# A nanobody against the DUF2004 domain-containing protein from Alphaproteobacteria

Target sequence: MSIDERERDAREKIKALYGTPEGEFGPTLFVSHHKEELETDYWTDTYSTDAPTAEQILDSLVLVDTWSSEDDDNVDTYDFSLPNEATNYLLSARFEDGEVVEVSMES

Starting nanobody, numbered sequentially from its first residue: QVQLVESGGGSVQAGGSLRLSCAASGTTFDISMMGWFRQAPGKEREGVAALNVGNGETYYADSVKGRFTVSLDNAKNTVYLQMNSLKPEDTALYYCAATDPETRIRVSESSFDYWGQGTQVTVSA

Predicted starting complex, target first:
Amino acid sequence: MSIDERERDAREKIKALYGTPEGEFGPTLFVSHHKEELETDYWTDTYSTDAPTAEQILDSLVLVDTWSSEDDDNVDTYDFSLPNEATNYLLSARFEDGEVVEVSMES
Amino acid sequence: QVQLVESGGGSVQAGGSLRLSCAASGTTFDISMMGWFRQAPGKEREGVAALNVGNGETYYADSVKGRFTVSLDNAKNTVYLQMNSLKPEDTALYYCAATDPETRIRVSESSFDYWGQGTQVTVSA
């Protein structure tokens, strides 16, 4: 599976977890935390609105790093964050056997 | 080794309040995150609230924001969950959890290494 295919799968899983119990301390918290903490200017400058939807925010995520959780050649972890370096927090998606098995909010 | 012991659970009517406590003990107390999770019958366990021990930053599930407050008493190595305006939907087994120090501060359930046995909260209509 190519890096582009894994990136697409990670983005789809992140969006699917939003609003679910499993995603509560993942994509859901990431969105709500940053809506509370970032200034209105960030939202208007980046999204042309002071109240973007969760879907707008999650669609805008930027892949900022890929790495191996096992410290080997198997790249299995994909880190996403908000555009324009707005935050040190990441949404990190980890793959096992070609499937996303975890999405976590990290810093 | 960290051991976590929850207390303060019980039964209350909707609109009421409860305060949960989680005392951390062990031979080495080196904790980066502490948090509260809950599991209702037939549902997946979900995050409720968490606190970064180092800088005091707090995190809340949307369903509890404005009603629940997590806090820490460093002198007692105890984290609290103040639960106000309780609803029947808050009925669950509540777990305290903690993480070892890590290069990354992780809020996700999978990052929590230590878990308590849980304390039952029951909210009747």

Every structure described here is a computed model, and every reported effect on binding rests on calculation rather than experiment.

## CDR3 positions 104 and 105

The first variant carried a single swap in CDR3, R104L, made in the starting design, which served as the first template. It ranked far lower, and the template was kept. In the template, the binder's R104 packed against the target's W67 and E106 and formed salt bridges with the target's D79 and E106. The model gave no reliable placement for L104, so its own contacts cannot be read. Leucine is uncharged, and the loss of both salt bridges is the likely reason for the drop.

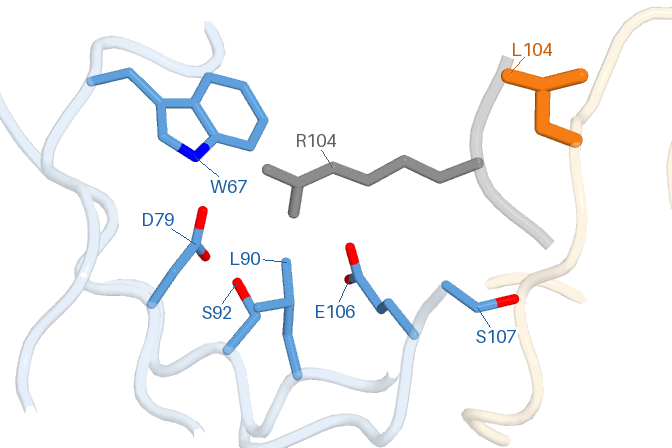
Close-up of R104L laid onto the earlier design's pose, with the old side chain in gray, the new one in orange and target residues including W67, D79 and E106 in blue. Throughout, dashed lines are the polar contacts of just the one model drawn; the text goes by what most predictions agree on, which may be fewer bonds.

The next variant combined D30T in CDR1 with I105V in CDR3. The modelled interface deteriorated, and the template stayed unchanged. D30 had no steady contact with the target. The binder's I105 met the target's S107 through a hydrogen bond between the two backbones, an interaction that does not depend directly on the side chain. Neither new residue was placed with confidence. The contacts do not explain the result, and the two swaps cannot be separated.

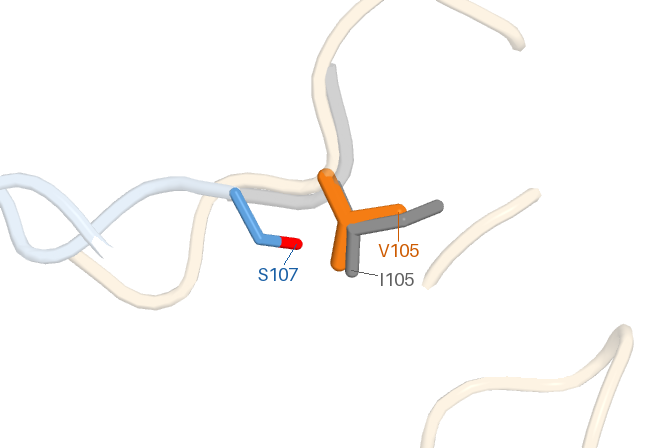
Close-up of I105V, with the target's S107 drawn.

## CDR3 positions 107 to 110

V107F and S110G were then swapped together in CDR3. This variant ranked lower than the template and was not carried forward. V107 had packed on the target's F25 and L29 while sharing a backbone-to-backbone hydrogen bond with the target's M105. S110 had packed on the target's E102 and hydrogen-bonded to it. The new contacts could not be resolved for either residue. Glycine has no side chain with which to replace serine's polar group, which may have contributed, but the pair does not show which swap did the harm.

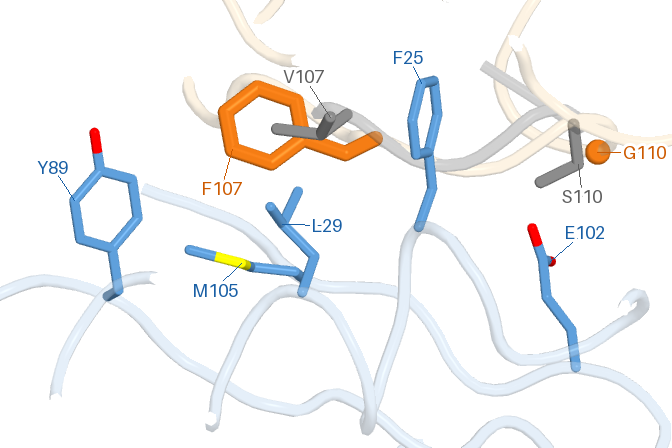
Close-up of V107F and S110G, with the target's F25, L29, Y89, E102 and M105 drawn.

S108G was tested alone in the same template. Predicted affinity was lower, and S108 was retained. This CDR3 serine had hydrogen-bonded to the target's E102 and packed on the target's S104. The model left the position of G108 uncertain. Since glycine lacks the serine hydroxyl, a lost polar contact with E102 is a reasonable inference for this template.

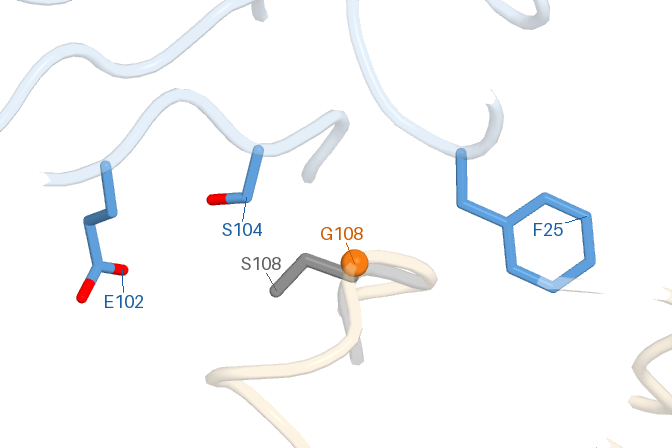
Close-up of S108G, with the target's F25, E102 and S104 drawn.

## The CDR3 arginines and their neighbour

The following variant changed both CDR3 arginines, with R104I and R106K. The modelled interface deteriorated sharply, and both arginines stayed in the template. R104 had bridged to the target's D79 and E106, while R106 had formed salt bridges with the target's E102 and E106 and packed on E106. Neither replacement had a dependable pose. Isoleucine cannot carry the charge that arginine brought to position 104, whereas lysine keeps a positive charge at 106. The loss at 104 is therefore a plausible contributor, although the pair does not isolate it.

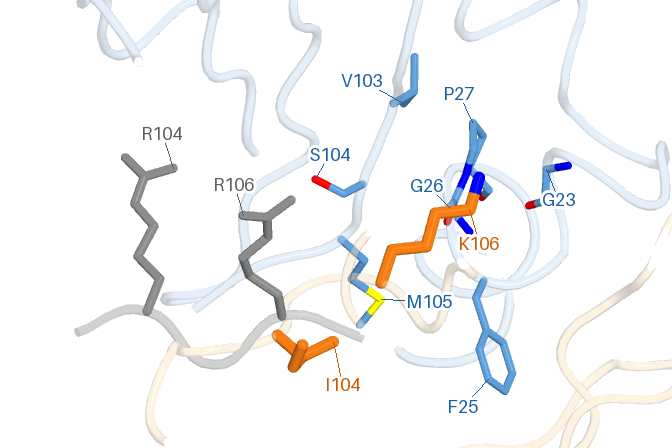
Close-up of R104I and R106K laid onto the earlier design's pose, with target residues including F25, S104 and M105 drawn.

I105V returned in the next variant, this time alongside R106Q. Predicted affinity was much lower, and neither swap was kept. The template's I105 had its backbone-to-backbone hydrogen bond with the target's S107, and R106 had its salt bridges with the target's E102 and E106. Contacts for V105 and Q106 could not be assigned with confidence. Glutamine is polar but neutral, so it cannot replace those salt bridges, which may account for part of the fall. The share due to I105V remains unknown.

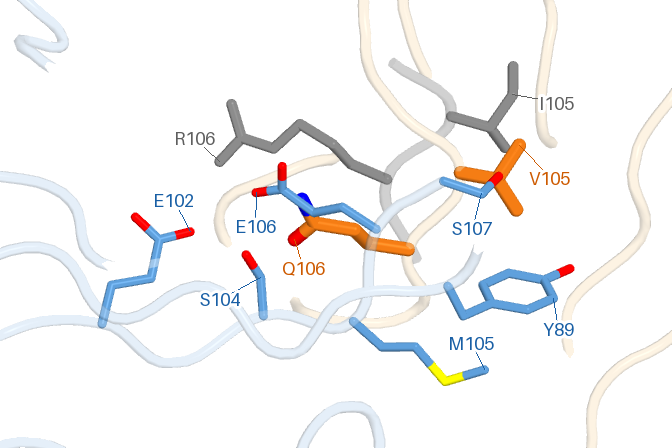
Close-up of I105V and R106Q laid onto the earlier design's pose, with target residues including E102, E106 and S107 drawn.

## CDR3 positions 107 and 108 together

V107F was next paired with S108G. This variant ranked far higher and became the new template, carrying both F107 and G108. The smaller V107 had packed on the target's F25 and L29. F107 packed on those two residues and also on the target's Y89 and M105, while keeping the backbone-to-backbone hydrogen bond with M105. G108 gave up the serine's hydrogen bond to the target's E102 and made only marginal contact with the target's F25 and S104. The larger aromatic side chain, with its wider nonpolar contact, probably contributed to the predicted gain. S108G had ranked lower alone, but V107F was never tested alone, so the benefit belongs to the pair.

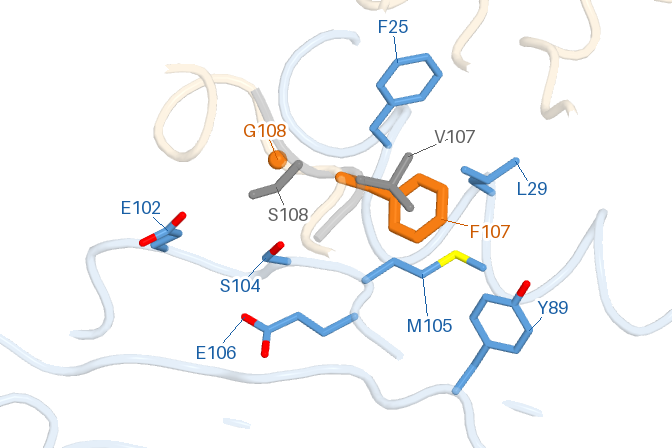
Close-up of V107F and S108G, with target residues including F25, L29, Y89 and M105 drawn.

## CDR2 position 59

Y59R was a single swap in CDR2. The modelled interface became much worse, and Y59 remained in the template. Y59 had packed on the target's L29, H33 and Y89, with a hydrogen bond to Y89. The model did not settle on a position for R59. Arginine brings a charge and lacks an aromatic ring, a poor match for contacts with leucine and tyrosine, and this is the likely reason for the decline.

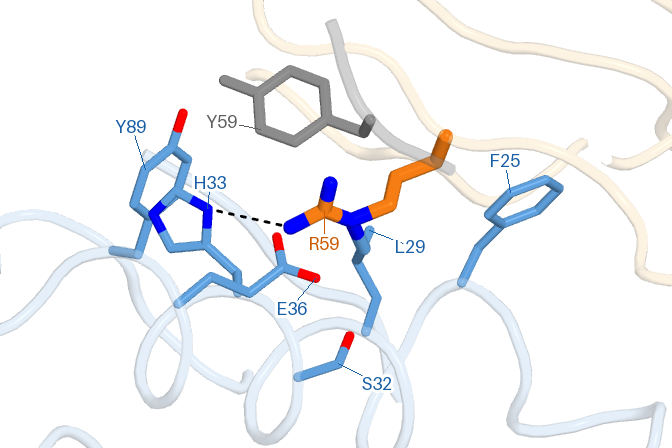
Close-up of Y59R, with target residues including L29, H33 and Y89 drawn.

## CDR3 from position 104 to position 111

F107Y and S111Q were introduced together. The variant ranked far lower, and the template kept F107 and S111. F107 had packed on the target's F25, L29, Y89 and M105, whereas S111 had no steady target contact. No trustworthy contacts emerged for either replacement. Tyrosine adds a polar hydroxyl to a largely nonpolar contact, which may be unfavorable, but the effect of S111Q cannot be separated from it.

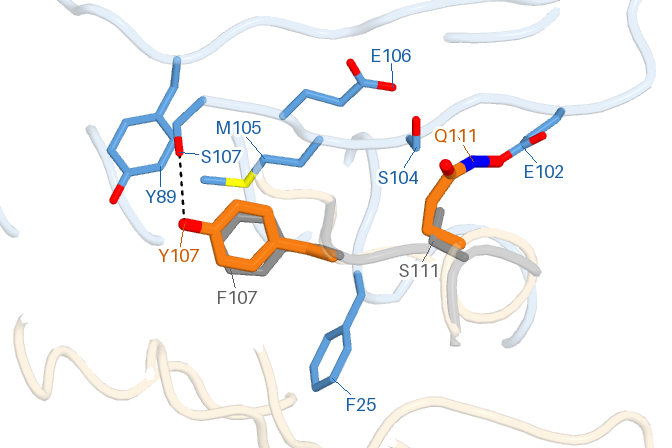
Close-up of F107Y and S111Q, with target residues including F25, Y89 and M105 drawn.

F107Y also appeared in the next variant, now with R104F. Predicted affinity fell steeply, and the template was unchanged. The swap at 104 replaced the arginine that bridged to the target's D79 and E106, and the swap at 107 altered the ring packed among the target's F25, L29, Y89 and M105. Both new side chains lacked a confident placement. Phenylalanine is neutral and cannot form the lost salt bridges, a likely part of the problem, though the pair leaves the contribution of F107Y open.

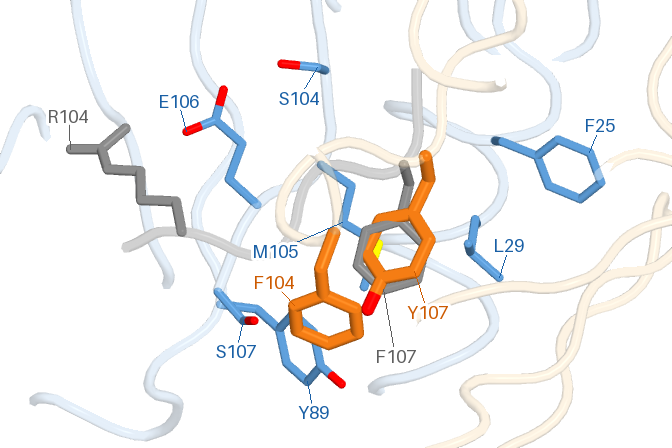
Close-up of R104F and F107Y, with target residues including F25, Y89, M105 and E106 drawn.

G108P was then tested alone. It ranked far lower, and G108 was retained. The glycine had made only slight contact with the target's F25 and S104, so there was little direct interaction to lose. The pose of P108 was unresolved. Proline is bulkier and more rigid than glycine, and poor accommodation in the loop is a possible explanation that the contacts cannot confirm.

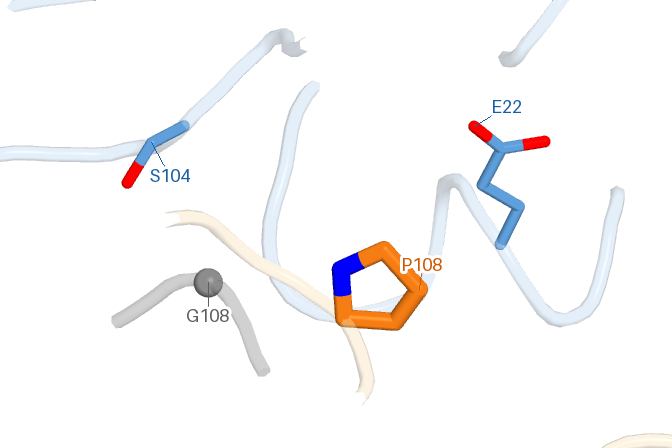
Close-up of G108P laid onto the earlier design's pose, with the target's E22 and S104 drawn.

R104K tested whether another positively charged residue could serve at position 104. The modelled interface deteriorated, and R104 stayed. K104 packed on the target's S107 but lost the packing on the target's W67 and E106 and the salt bridges with the target's D79 and E106. Elsewhere, the binder's Y59 and F107 both lost their packing on the target's Y89. The binder's R106 gained a salt bridge with the target's E106, and S110 gained a backbone hydrogen bond to the target's E102. These gains apparently did not compensate. Positive charge alone seems insufficient when the side chain does not reproduce arginine's contacts.

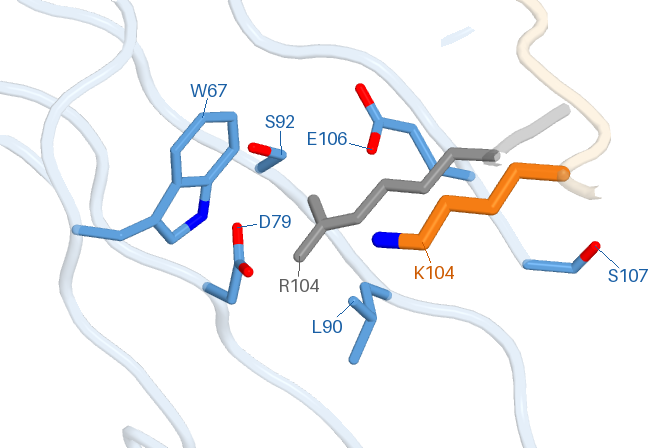
Close-up of R104K, with target residues including W67, D79, E106 and S107 drawn.

S111G was a single swap near the end of CDR3. Predicted affinity was higher, and G111 entered the template. Neither S111 nor G111 had a steady target contact. F107 gained packing on the target's E106 but lost it on the target's F25, while the framework residue K65 no longer packed on the target's E36. This mixture of small changes does not explain the improvement.

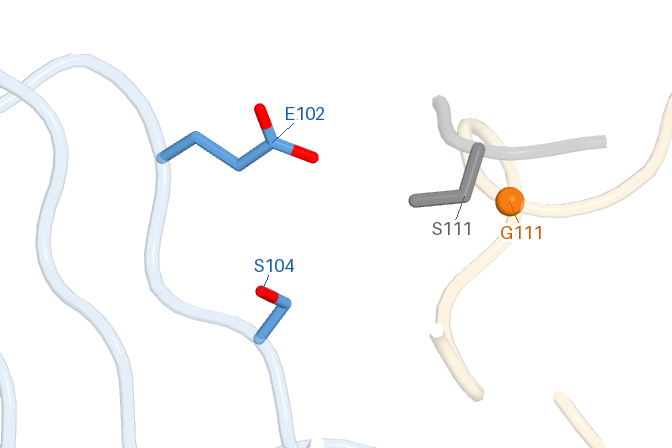
Close-up of S111G, with the target's E102 and S104 drawn.

## CDR2 position 59 with CDR3 position 104

Y59F and R104I were combined in the next variant. It ranked far lower, and neither swap was carried forward. F59 still packed on the target's L29, H33 and Y89 but lost the tyrosine's hydrogen bond to Y89. I104 made only slight contact with the target's E106 and lost both salt bridges. F107 regained packing on the target's F25 while losing it on E106. Removing arginine's charge is a likely contributor, but the separate cost of Y59F is unknown.

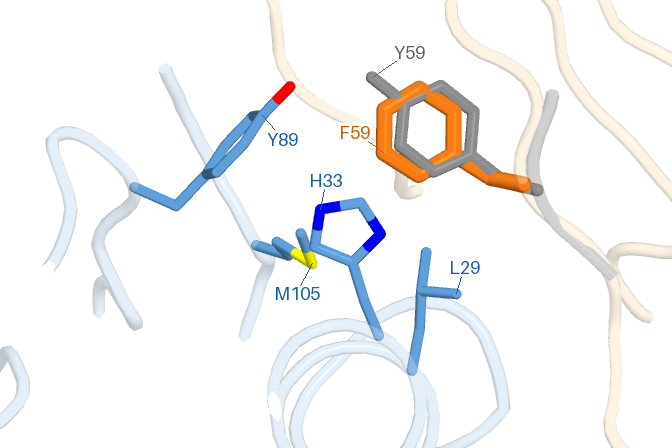
Close-up of Y59F and R104I, centred on position 59, with the target's L29, H33, Y89 and M105 drawn.

## CDR1 position 33

M33L was made alone in CDR1. The modelled interface improved, and L33 joined the template. Neither methionine nor leucine had a steady contact with the target. Elsewhere, G108 gained a backbone hydrogen bond to the target's S104, and F107 lost its packing on the target's E106. Any benefit would have to be indirect, and the contacts do not establish how it arose.

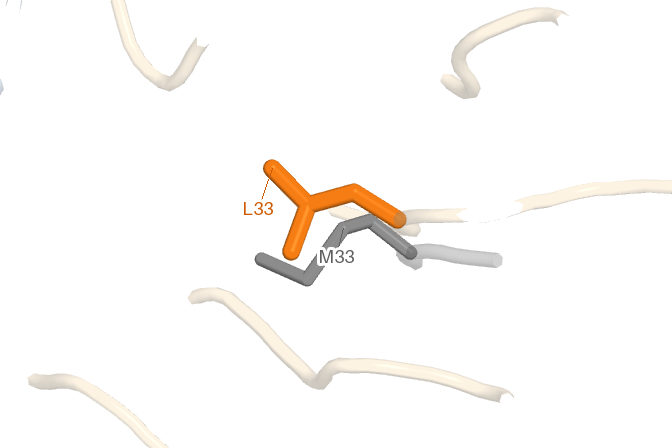
Close-up of M33L, with no target residue near enough to be drawn.

## CDR3 positions 99 and 105

T99Q and I105V were introduced together. The variant ranked higher and became the template. Position 99 had no steady target contact before or after the swap, and V105 kept the backbone-to-backbone hydrogen bond with the target's S107. F107 regained packing on the target's F25, while E109 and S110 each gained a backbone hydrogen bond to the target's E102. These added contacts are consistent with the predicted gain, but neither swap can be given the credit.

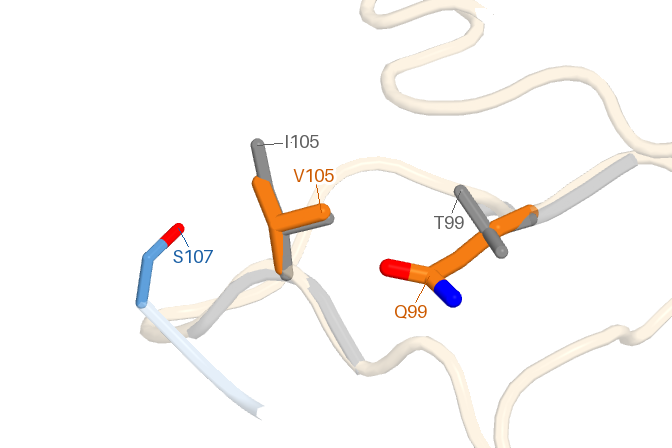
Close-up of T99Q and I105V, with the target's S107 drawn.

## The complete interface

The T99Q and I105V variant was the overall best, and it ranked far above the starting design. It carried M33L, T99Q, I105V, V107F, S108G and S111G.

Final nanobody sequence: QVQLVESGGGSVQAGGSLRLSCAASGTTFDISLMGWFRQAPGKEREGVAALNVGNGETYYADSVKGRFTVSLDNAKNTVYLQMNSLKPEDTALYYCAAQDPETRVRFGESGFDYWGQGTQVTVSA

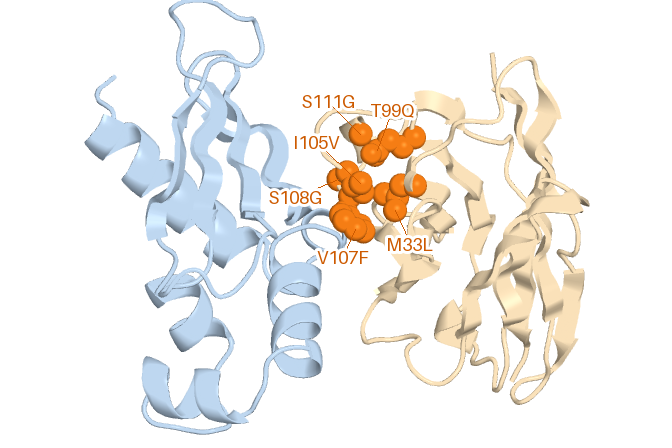
The whole final complex, with the target in pale blue, the binder in pale orange and the side chains that differ from the start shown as orange spheres.

## What this target wants from a binder

The predictions favor arginine at binder position 104. There it combines packing on the target's W67 and E106 with salt bridges to the target's D79 and E106. Leucine and lysine each ranked lower as single swaps, and isoleucine and phenylalanine fared badly in combinations. A neutral replacement is best avoided, and lysine's charge was not an adequate substitute.

At position 107, a large nonpolar aromatic residue is favored beside the target's F25, L29, Y89 and M105. Phenylalanine succeeded with G108 but not with S110G in the earlier template, so its surroundings matter. Tyrosine appeared only in variants that ranked far lower, each with a second swap, which makes it a doubtful choice rather than an excluded one. Glycine at 108 is favored alongside F107, but not with the original V107, and proline should be avoided there.

Tyrosine at position 59 suits the target's L29, H33 and Y89 because it offers both an aromatic ring and a hydrogen bond. Arginine was strongly disfavored; phenylalanine remains unresolved because it was tested only with R104I. Keeping R106 is prudent near the target's acidic E102 and E106, although its replacements were also tested only in pairs, and the final model shows packing on E106 without a salt bridge.

Valine at position 105 was compatible with the final design, yet it appeared in two lower-ranking pairs earlier, so its value is uncertain. Leucine at 33 and glycine at 111 are favored in their templates without a clear contact-based reason. More broadly, the binder's E44, E46 and E57 lie near the target's E22, E24 and E37. Like charges repel, so adding more negative charge there looks unwise, although no variant tested those positions.